Side-chain choices in a minibinder for a bacterial F420-dependent oxidoreductase

The target, a PPOX class oxidoreductase of the TIGR03618 family: MEIVEAEEFLKHNHQGVLVARKRDGSLQMTLVSSVIDGQGRVILTARERTYKVKNIRRNPQISLLVFGDRFHGSNYIQIDGRAEIVRHPEAMDIVIDWYRQLNGEHPKWDEYREKVKAEGRIAMRVTIEKVGPQNRR

The starting binder, 70 residues long: QEFISKEKVRAALNKLQQAAERYAKESNGDSAEDSLSKKLSPEEFDTIIEIFKQGFKLGLVPEDDGDDQQ

Predicted complex (target, then binder):
Amino acid sequence: MEIVEAEEFLKHNHQGVLVARKRDGSLQMTLVSSVIDGQGRVILTARERTYKVKNIRRNPQISLLVFGDRFHGSNYIQIDGRAEIVRHPEAMDIVIDWYRQLNGEHPKWDEYREKVKAEGRIAMRVTIEKVGPQNRR
Amino acid sequence: QEFISKEKVRAALNKLQQAAERYAKESNGDSAEDSLSKKLSPEEFDTIIEIFKQGFKLGLVPEDDGDDQQ
Repeated sequence: MEIVEAEEFLKHNHQGVLVARKRDGSLQMTLVSSVIDGQGRVILTARERTYKVKNIRRNPQISLLVFGDRFHGSNYIQIDGRAEIVRHPEAMDIVIDWYRQLNGEHPKWDEYREKVKAEGRIAMRVTIEKVGPQNRR
Repeated sequence: QEFISKEKVRAALNKLQQAAERYAKESNGDSAEDSLSKKLSPEEFDTIIEIFKQGFKLGLVPEDDGDDQQ
């Protein structure tokens, strides 16, 4: 699958497993919601103090498994890429776009911005380097 | 739904992680299509994915990966 085809899949499918590497080389897996930005990069958010952010800051090479909506024969892709941690103030617009793509307009964006700041929520912006097989066969 | 819990979602994550770790120890830049599902049967992998999808739908996804605020 070409990267541009993966970008199209990621516009419509947001549920996945993020894979990062721990300090000892073993894997850390967490469930995440992803979106894609206007430049074909994958956007994830997390609280800055979580283990996944620490692990990605140390080793930015990640994998992301994103699920399609088909029940039978599971439609999914795996991407491998390099994550960039985006901190505040630049992170705020990215986190808001992430929320908007997943949920639509927030009824009160000022309250959401305060929540994002209070949680220490930042963005992880992933450049796609490889795309795994669509497991349709 | 009735058989899905946060505990079951976490167990599915652990199973996927264990399978992927066996593969990752041997990985040296192999293609993406070989990594996450290779040590699981297609049926096992599909079952794990369905558990994750139900977890998302029912709000049973573990929210964090263990906060490191200690």

The site lies mostly on target strands, where Val17, Val19, Leu27, Met29, Leu31, Leu65, Phe67 and Tyr76 offer a largely hydrophobic surface. The binder covers it with two helices and their connecting loop, while its acidic tail reaches target Arg47 and Lys52.

All structures and binding effects here are inferred by computation, not observed. Each candidate carries mutations made in the template, the best binder so far.

1. Gln17→Phe, in helix 1, comes out behind in the prediction. Glutamine hydrogen-bonds to the backbone of target Leu27 and rests against Leu27 and Met29. The ring keeps only the Leu27 packing and cannot supply that bond, which probably explains the cost.

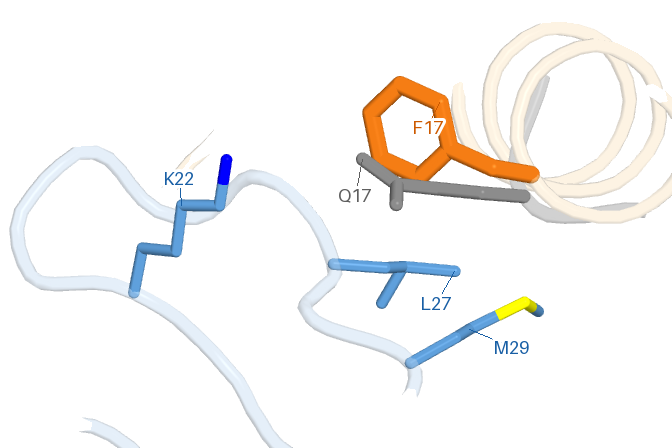
Gln17→Phe beside target Lys22, Leu27 and Met29, with the old side chain gray, the new one orange and target residues blue. Only one of the repeated predictions is pictured each time, with dashes for its possible hydrogen bonds; only those that persist from model to model count as bonds in the text.

2. Glu50→Pro in helix 2 and Asp68→Gly in the tail come out about level, and the template stays. Position 50 has no lasting target contact either way. Glycine gives up a salt bridge to target Lys54 and a backbone hydrogen bond to Arg49, so these appear dispensable or offset by new contacts elsewhere.

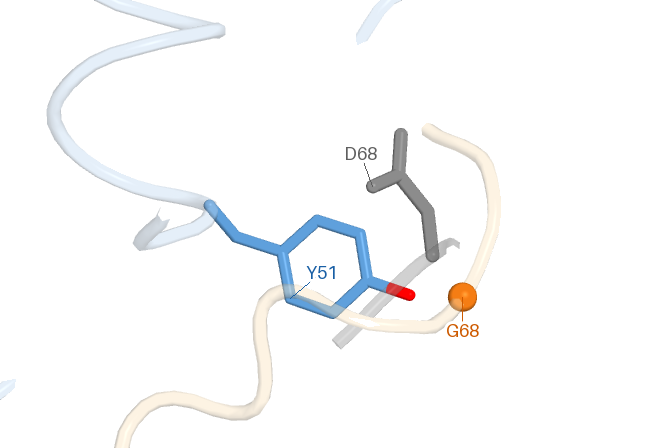
Asp68→Gly near target Tyr51, with the old binder overlaid on the new pose.

3. Leu13→Phe in helix 1, paired with Glu50→Asp, falls far behind in the prediction. The ring trades target Val17 for Thr30, and binder Glu21 loses its hold on target Leu27. Extra bulk may displace the helix, although binder Asp50, which grazes target Asn75, could contribute.

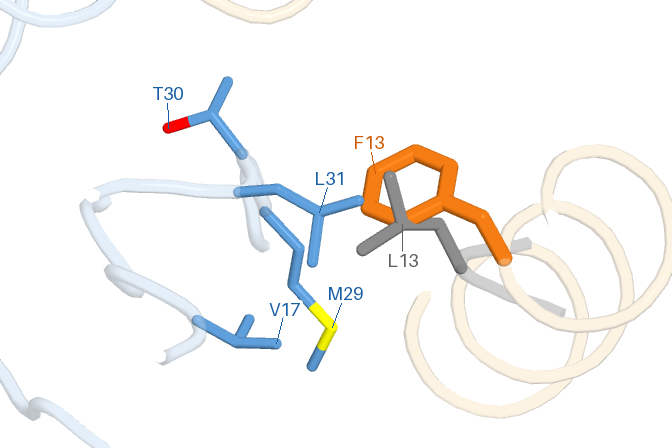
Leu13→Phe among target Val17, Met29, Thr30 and Leu31.

4. With Phe52→Ser in helix 2 and Asp68→Ser, the candidate comes out far behind. Phenylalanine spans target Val17, Leu31 and Phe67, whereas serine reaches only Phe67. Binder residue 68 also disengages, but candidate 2 tolerates much the same loss, so the missing ring is the likelier cause.

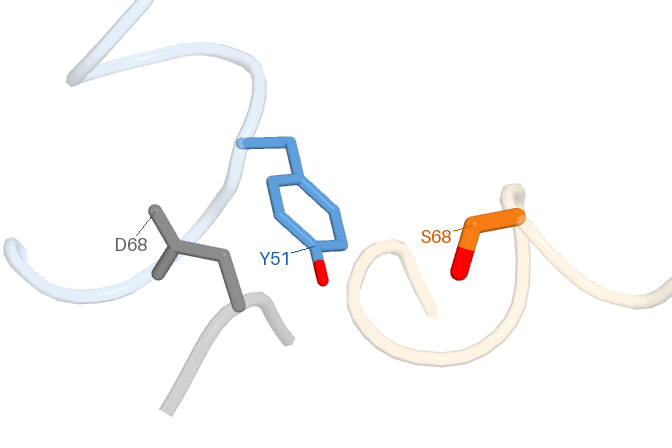
Asp68→Ser near target Tyr51, with the old binder overlaid on the new pose.

5. Gln17→His and the tail mutation Asp65→Phe come out ahead in the prediction, and both enter the template. Histidine preserves glutamine's contacts. Position 65 exchanges hydrogen bonds to target Gln28 and Lys52 for packing and a backbone hydrogen bond with target Leu31. Covering that hydrophobic residue plausibly helps, as may a new salt bridge from binder Glu63 to target Arg121, but neither mutation is tested alone.

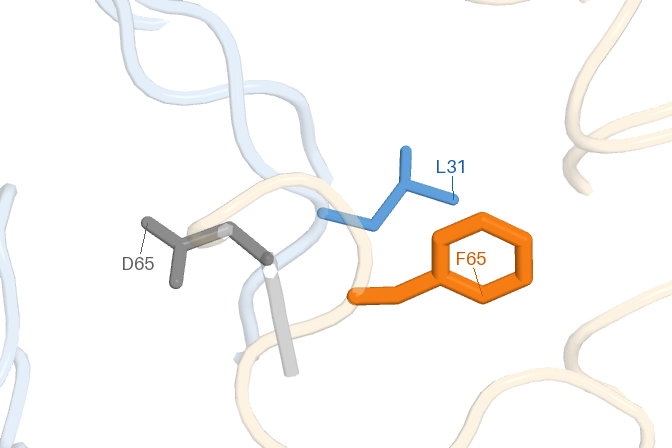
Asp65→Phe beside target Leu31, with the old binder overlaid on the new pose.

6. The prediction puts Asp67→Leu, in the tail, behind. In the current template, this aspartate forms a salt bridge with target Lys52 and hydrogen-bonds to Gln28 and the backbones of Tyr51 and Lys52. Leucine, similar in shape but nonpolar, merely brushes target Met29, suggesting that the carboxylate is what holds here.

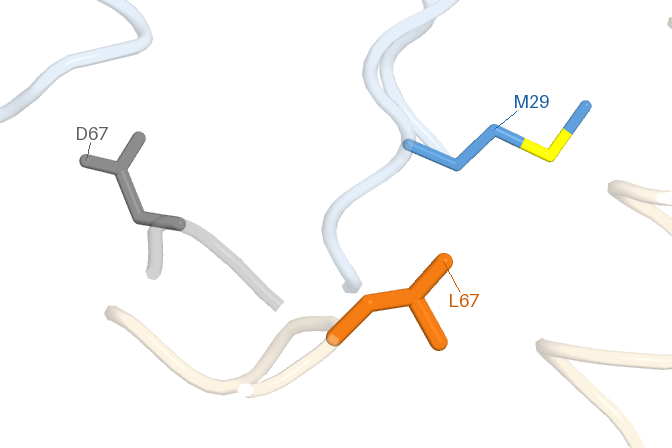
Asp67→Leu near target Met29, with the old binder overlaid on the new pose.

7. Ile49→Leu, in helix 2, comes out ahead and is carried forward. Both isomers lie against target Phe67 and Tyr76. Leucine drops the contact with target Asn75, while binder Lys53 gains packing against target Gly68. Moving the side chain's branch may let the helix settle better, though the contacts offer little explanation.

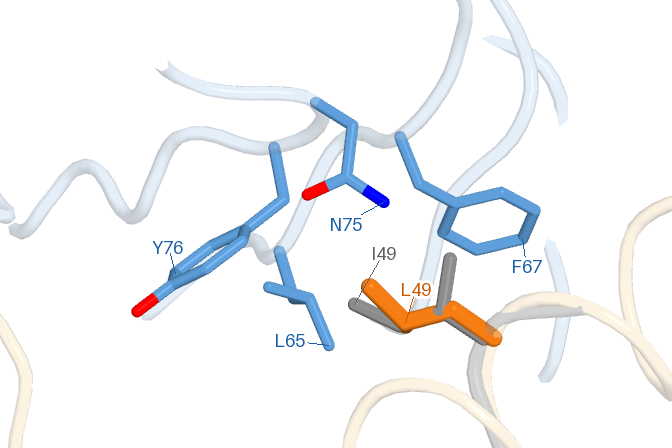
Ile49→Leu among target Leu65, Phe67, Asn75 and Tyr76.

8. Glu33→Ala in the connecting loop and Gly66→Leu in the tail leave the prediction about even, and neither is kept. Where glutamate touches target Gly132, alanine makes a backbone hydrogen bond to it and meets Lys130 and Val131. Position 66 stays peripheral, and binder Phe65 loses its backbone bond to target Leu31, so gains and losses may cancel.

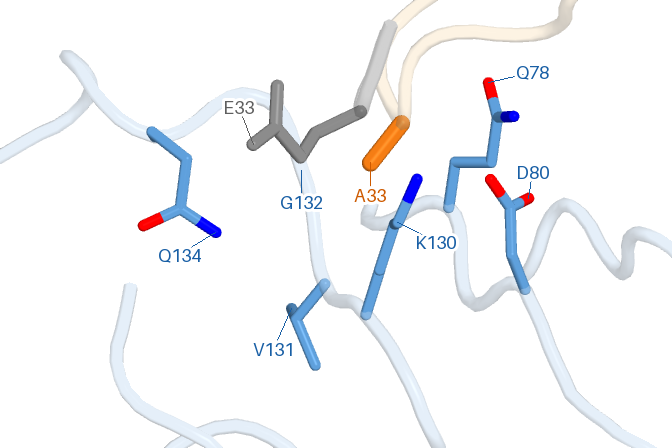
Glu33→Ala with target residues including Lys130, Val131 and Gly132.

9. Leu16→Ala in helix 1 and Leu36→Glu in the connecting loop come out far behind, with no reliable binding arrangement predicted. In the template, Leu16 covers target Val17 and Met29, and Leu36 meets target Val19 and Gln78. Either shrinking the first or putting a charge on the second could undo this hydrophobic packing.

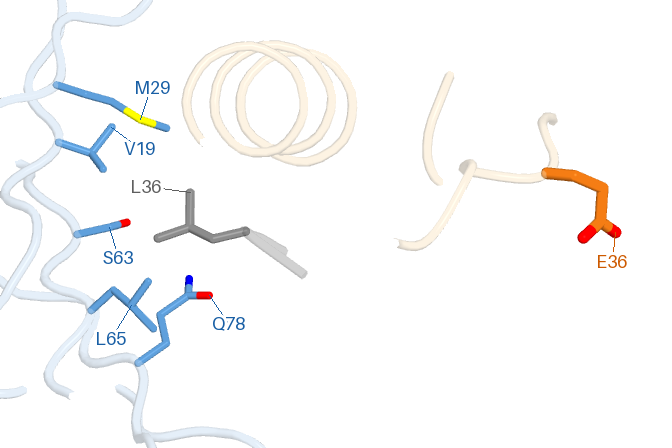
Leu36→Glu overlaid on the template's pose, near target Val19, Leu65 and Gln78.

10. Ser27→Asn and Ser31→Leu, both in the connecting loop, move ahead in the prediction and join the template. Binder position 27 makes no stable contact before or after. Position 31 goes from skimming target Asp80 and Lys130 to lying against target Val19 and Leu27, and the backbone of binder Glu33 gains a hydrogen bond to target Asp80. Wider hydrophobic coverage is a plausible reason, although the mutations are not separated.

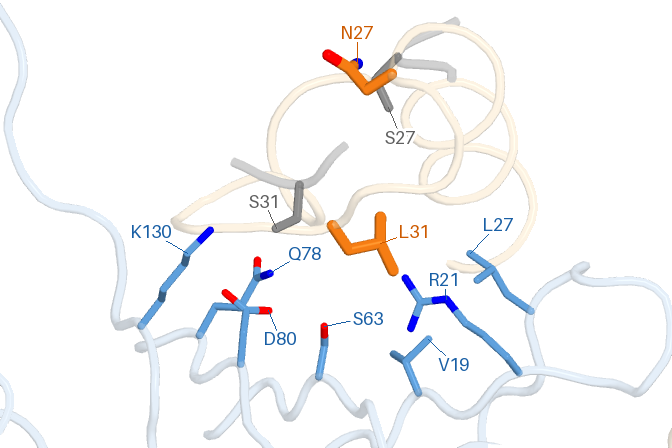
Ser31→Leu and Ser27→Asn with target Val19, Arg21, Leu27, Asp80 and Lys130.

11. Combining Glu21→Trp in helix 1 with Leu36→Tyr puts the candidate behind. Tryptophan retains packing on target Ser26 and Leu27 but loses the hydrogen bond to Leu27's backbone. Tyrosine touches more of the target and bonds to its Ser63, yet the backbone bond to target Gln78 disappears. Added surface apparently does not repay the lost bonds.

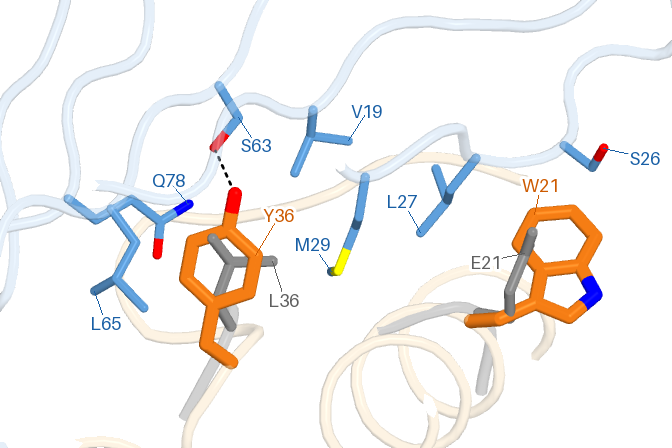
Leu36→Tyr and Glu21→Trp with target Val19, Ser26, Leu27, Ser63 and Gln78.

12. His17→Gln and Leu49→Ile, both returns to starting residues, come out about level, leaving the template unchanged. Glutamine keeps the bond to target Leu27, and isoleucine still meets target Phe67 and Tyr76. Leucine's advantage in candidate 7 may therefore depend on the surrounding sequence.

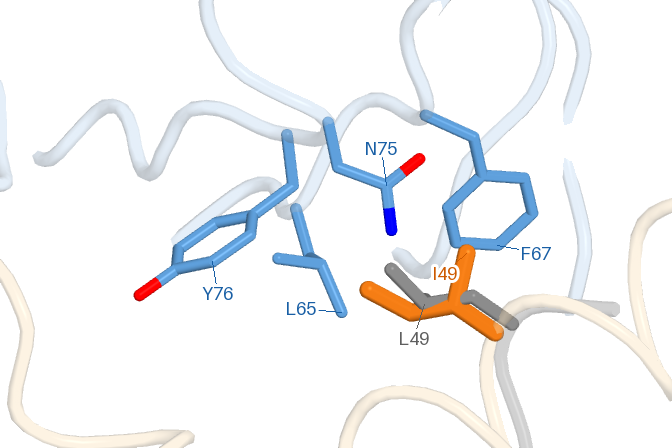
Leu49→Ile among target Leu65, Phe67, Asn75 and Tyr76.

13. Val9→Ile in helix 1 with Asp64→Gln in the tail lands far behind in the prediction, and the binder cannot be placed with confidence. The template's Val9 only grazes target Leu31, whereas its Asp64 forms salt bridges with target Arg47 and Lys52. Losing the charge is the more obvious explanation, though the larger isoleucine cannot be excluded.

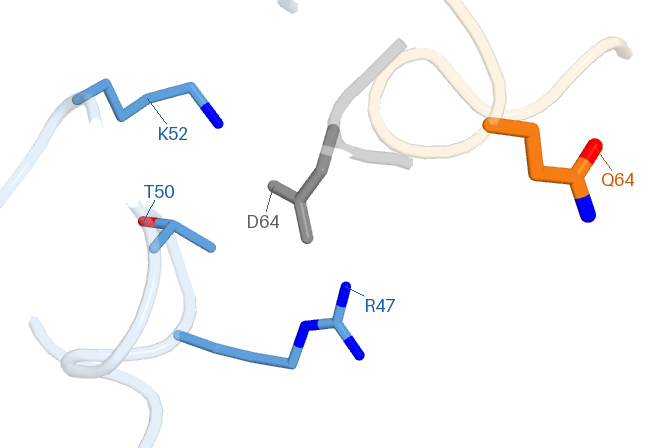
Asp64→Gln overlaid on the template's pose, near target Arg47, Thr50 and Lys52.

14. Asp34→Thr in the connecting loop, together with Asp67→Leu, comes out behind. Threonine stays against target Pro133 but loses the hydrogen bond and packing with Tyr76. Leucine again abandons the polar network around target Lys52. Since that mutation is costly alone in candidate 6, threonine's share is uncertain.

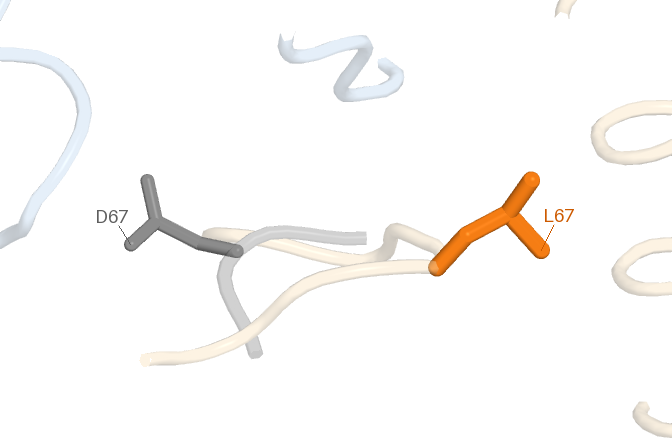
Asp67→Leu, with the old binder overlaid on the new pose.

15. For His17→Gln with Glu33→Asn, the prediction is roughly a tie, and the template stands. Glutamine again preserves the bond to target Leu27. Binder position 33 bonds to target Gln78 and Asp80 through its backbone, which may explain why asparagine, like alanine earlier, is tolerated.

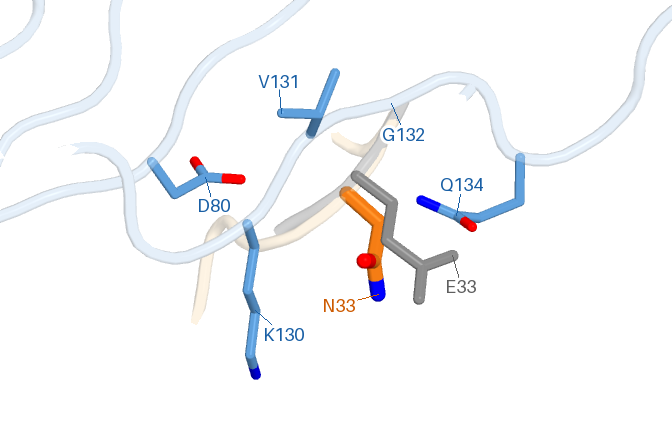
Glu33→Asn near target Asp80, Lys130, Val131, Gly132 and Gln134.

16. Asp34→Glu and Phe52→Asp come out far behind, with no dependable pose predicted. Lengthening residue 34 may disturb its bond to target Tyr76. Aspartate at 52 replaces the ring covering target Val17, Leu31 and Phe67 with a small, charged group. Together with candidate 4, this suggests a need for hydrophobic bulk, though neither candidate isolates it.

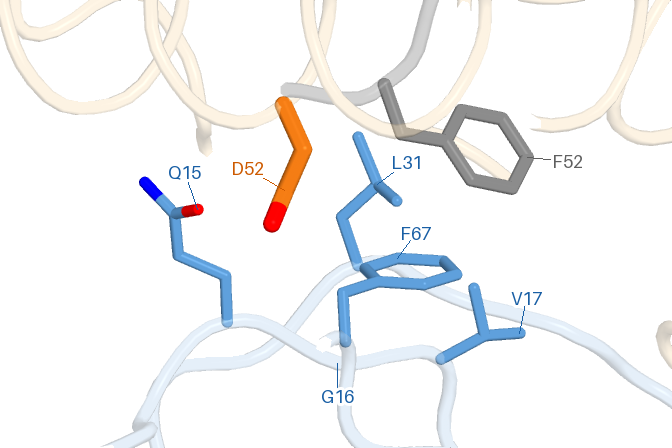
Phe52→Asp with target Gln15, Gly16, Val17, Leu31 and Phe67.

The best design overall is candidate 10, which carries Gln17→His, Ser27→Asn, Ser31→Leu, Ile49→Leu and Asp65→Phe. It comes out far ahead of the start in the prediction, with a confidently modelled interface.

Its sequence: QEFISKEKVRAALNKLHQAAERYAKENNGDLAEDSLSKKLSPEEFDTILEIFKQGFKLGLVPEDFGDDQQ

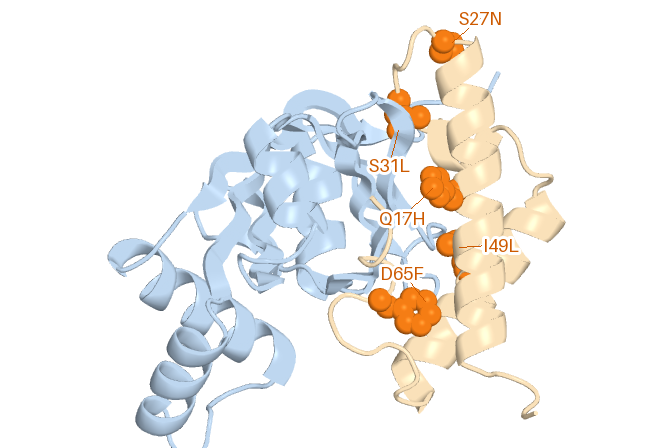
The final complex, with the target pale blue, the binder pale orange and side chains that differ from the start as orange spheres.

The predictions favor a binder that covers the target's strands with well-fitted hydrophobic side chains: leucines at binder positions 13, 16, 31 and 36, leucine or isoleucine at 49, and phenylalanines at 52 and 65. Binder Phe45 and Phe56 extend this surface but are never varied. Around it, the favored designs keep histidine or glutamine at 17 and glutamate at 21 to bond with the backbone of target Leu27, and aspartates at binder positions 64 and 67 to meet the basic patch at target Arg47 and Lys52. Binder positions 33, 66 and 68 appear more forgiving.

Although most of the evidence comes from paired mutations, the predictions argue against shrinking or charging the hydrophobic anchors, placing aromatic rings at 13 or 36, trading hydrogen bonds for bulk at 17 or 21, and removing the negative charge at 64 or 67.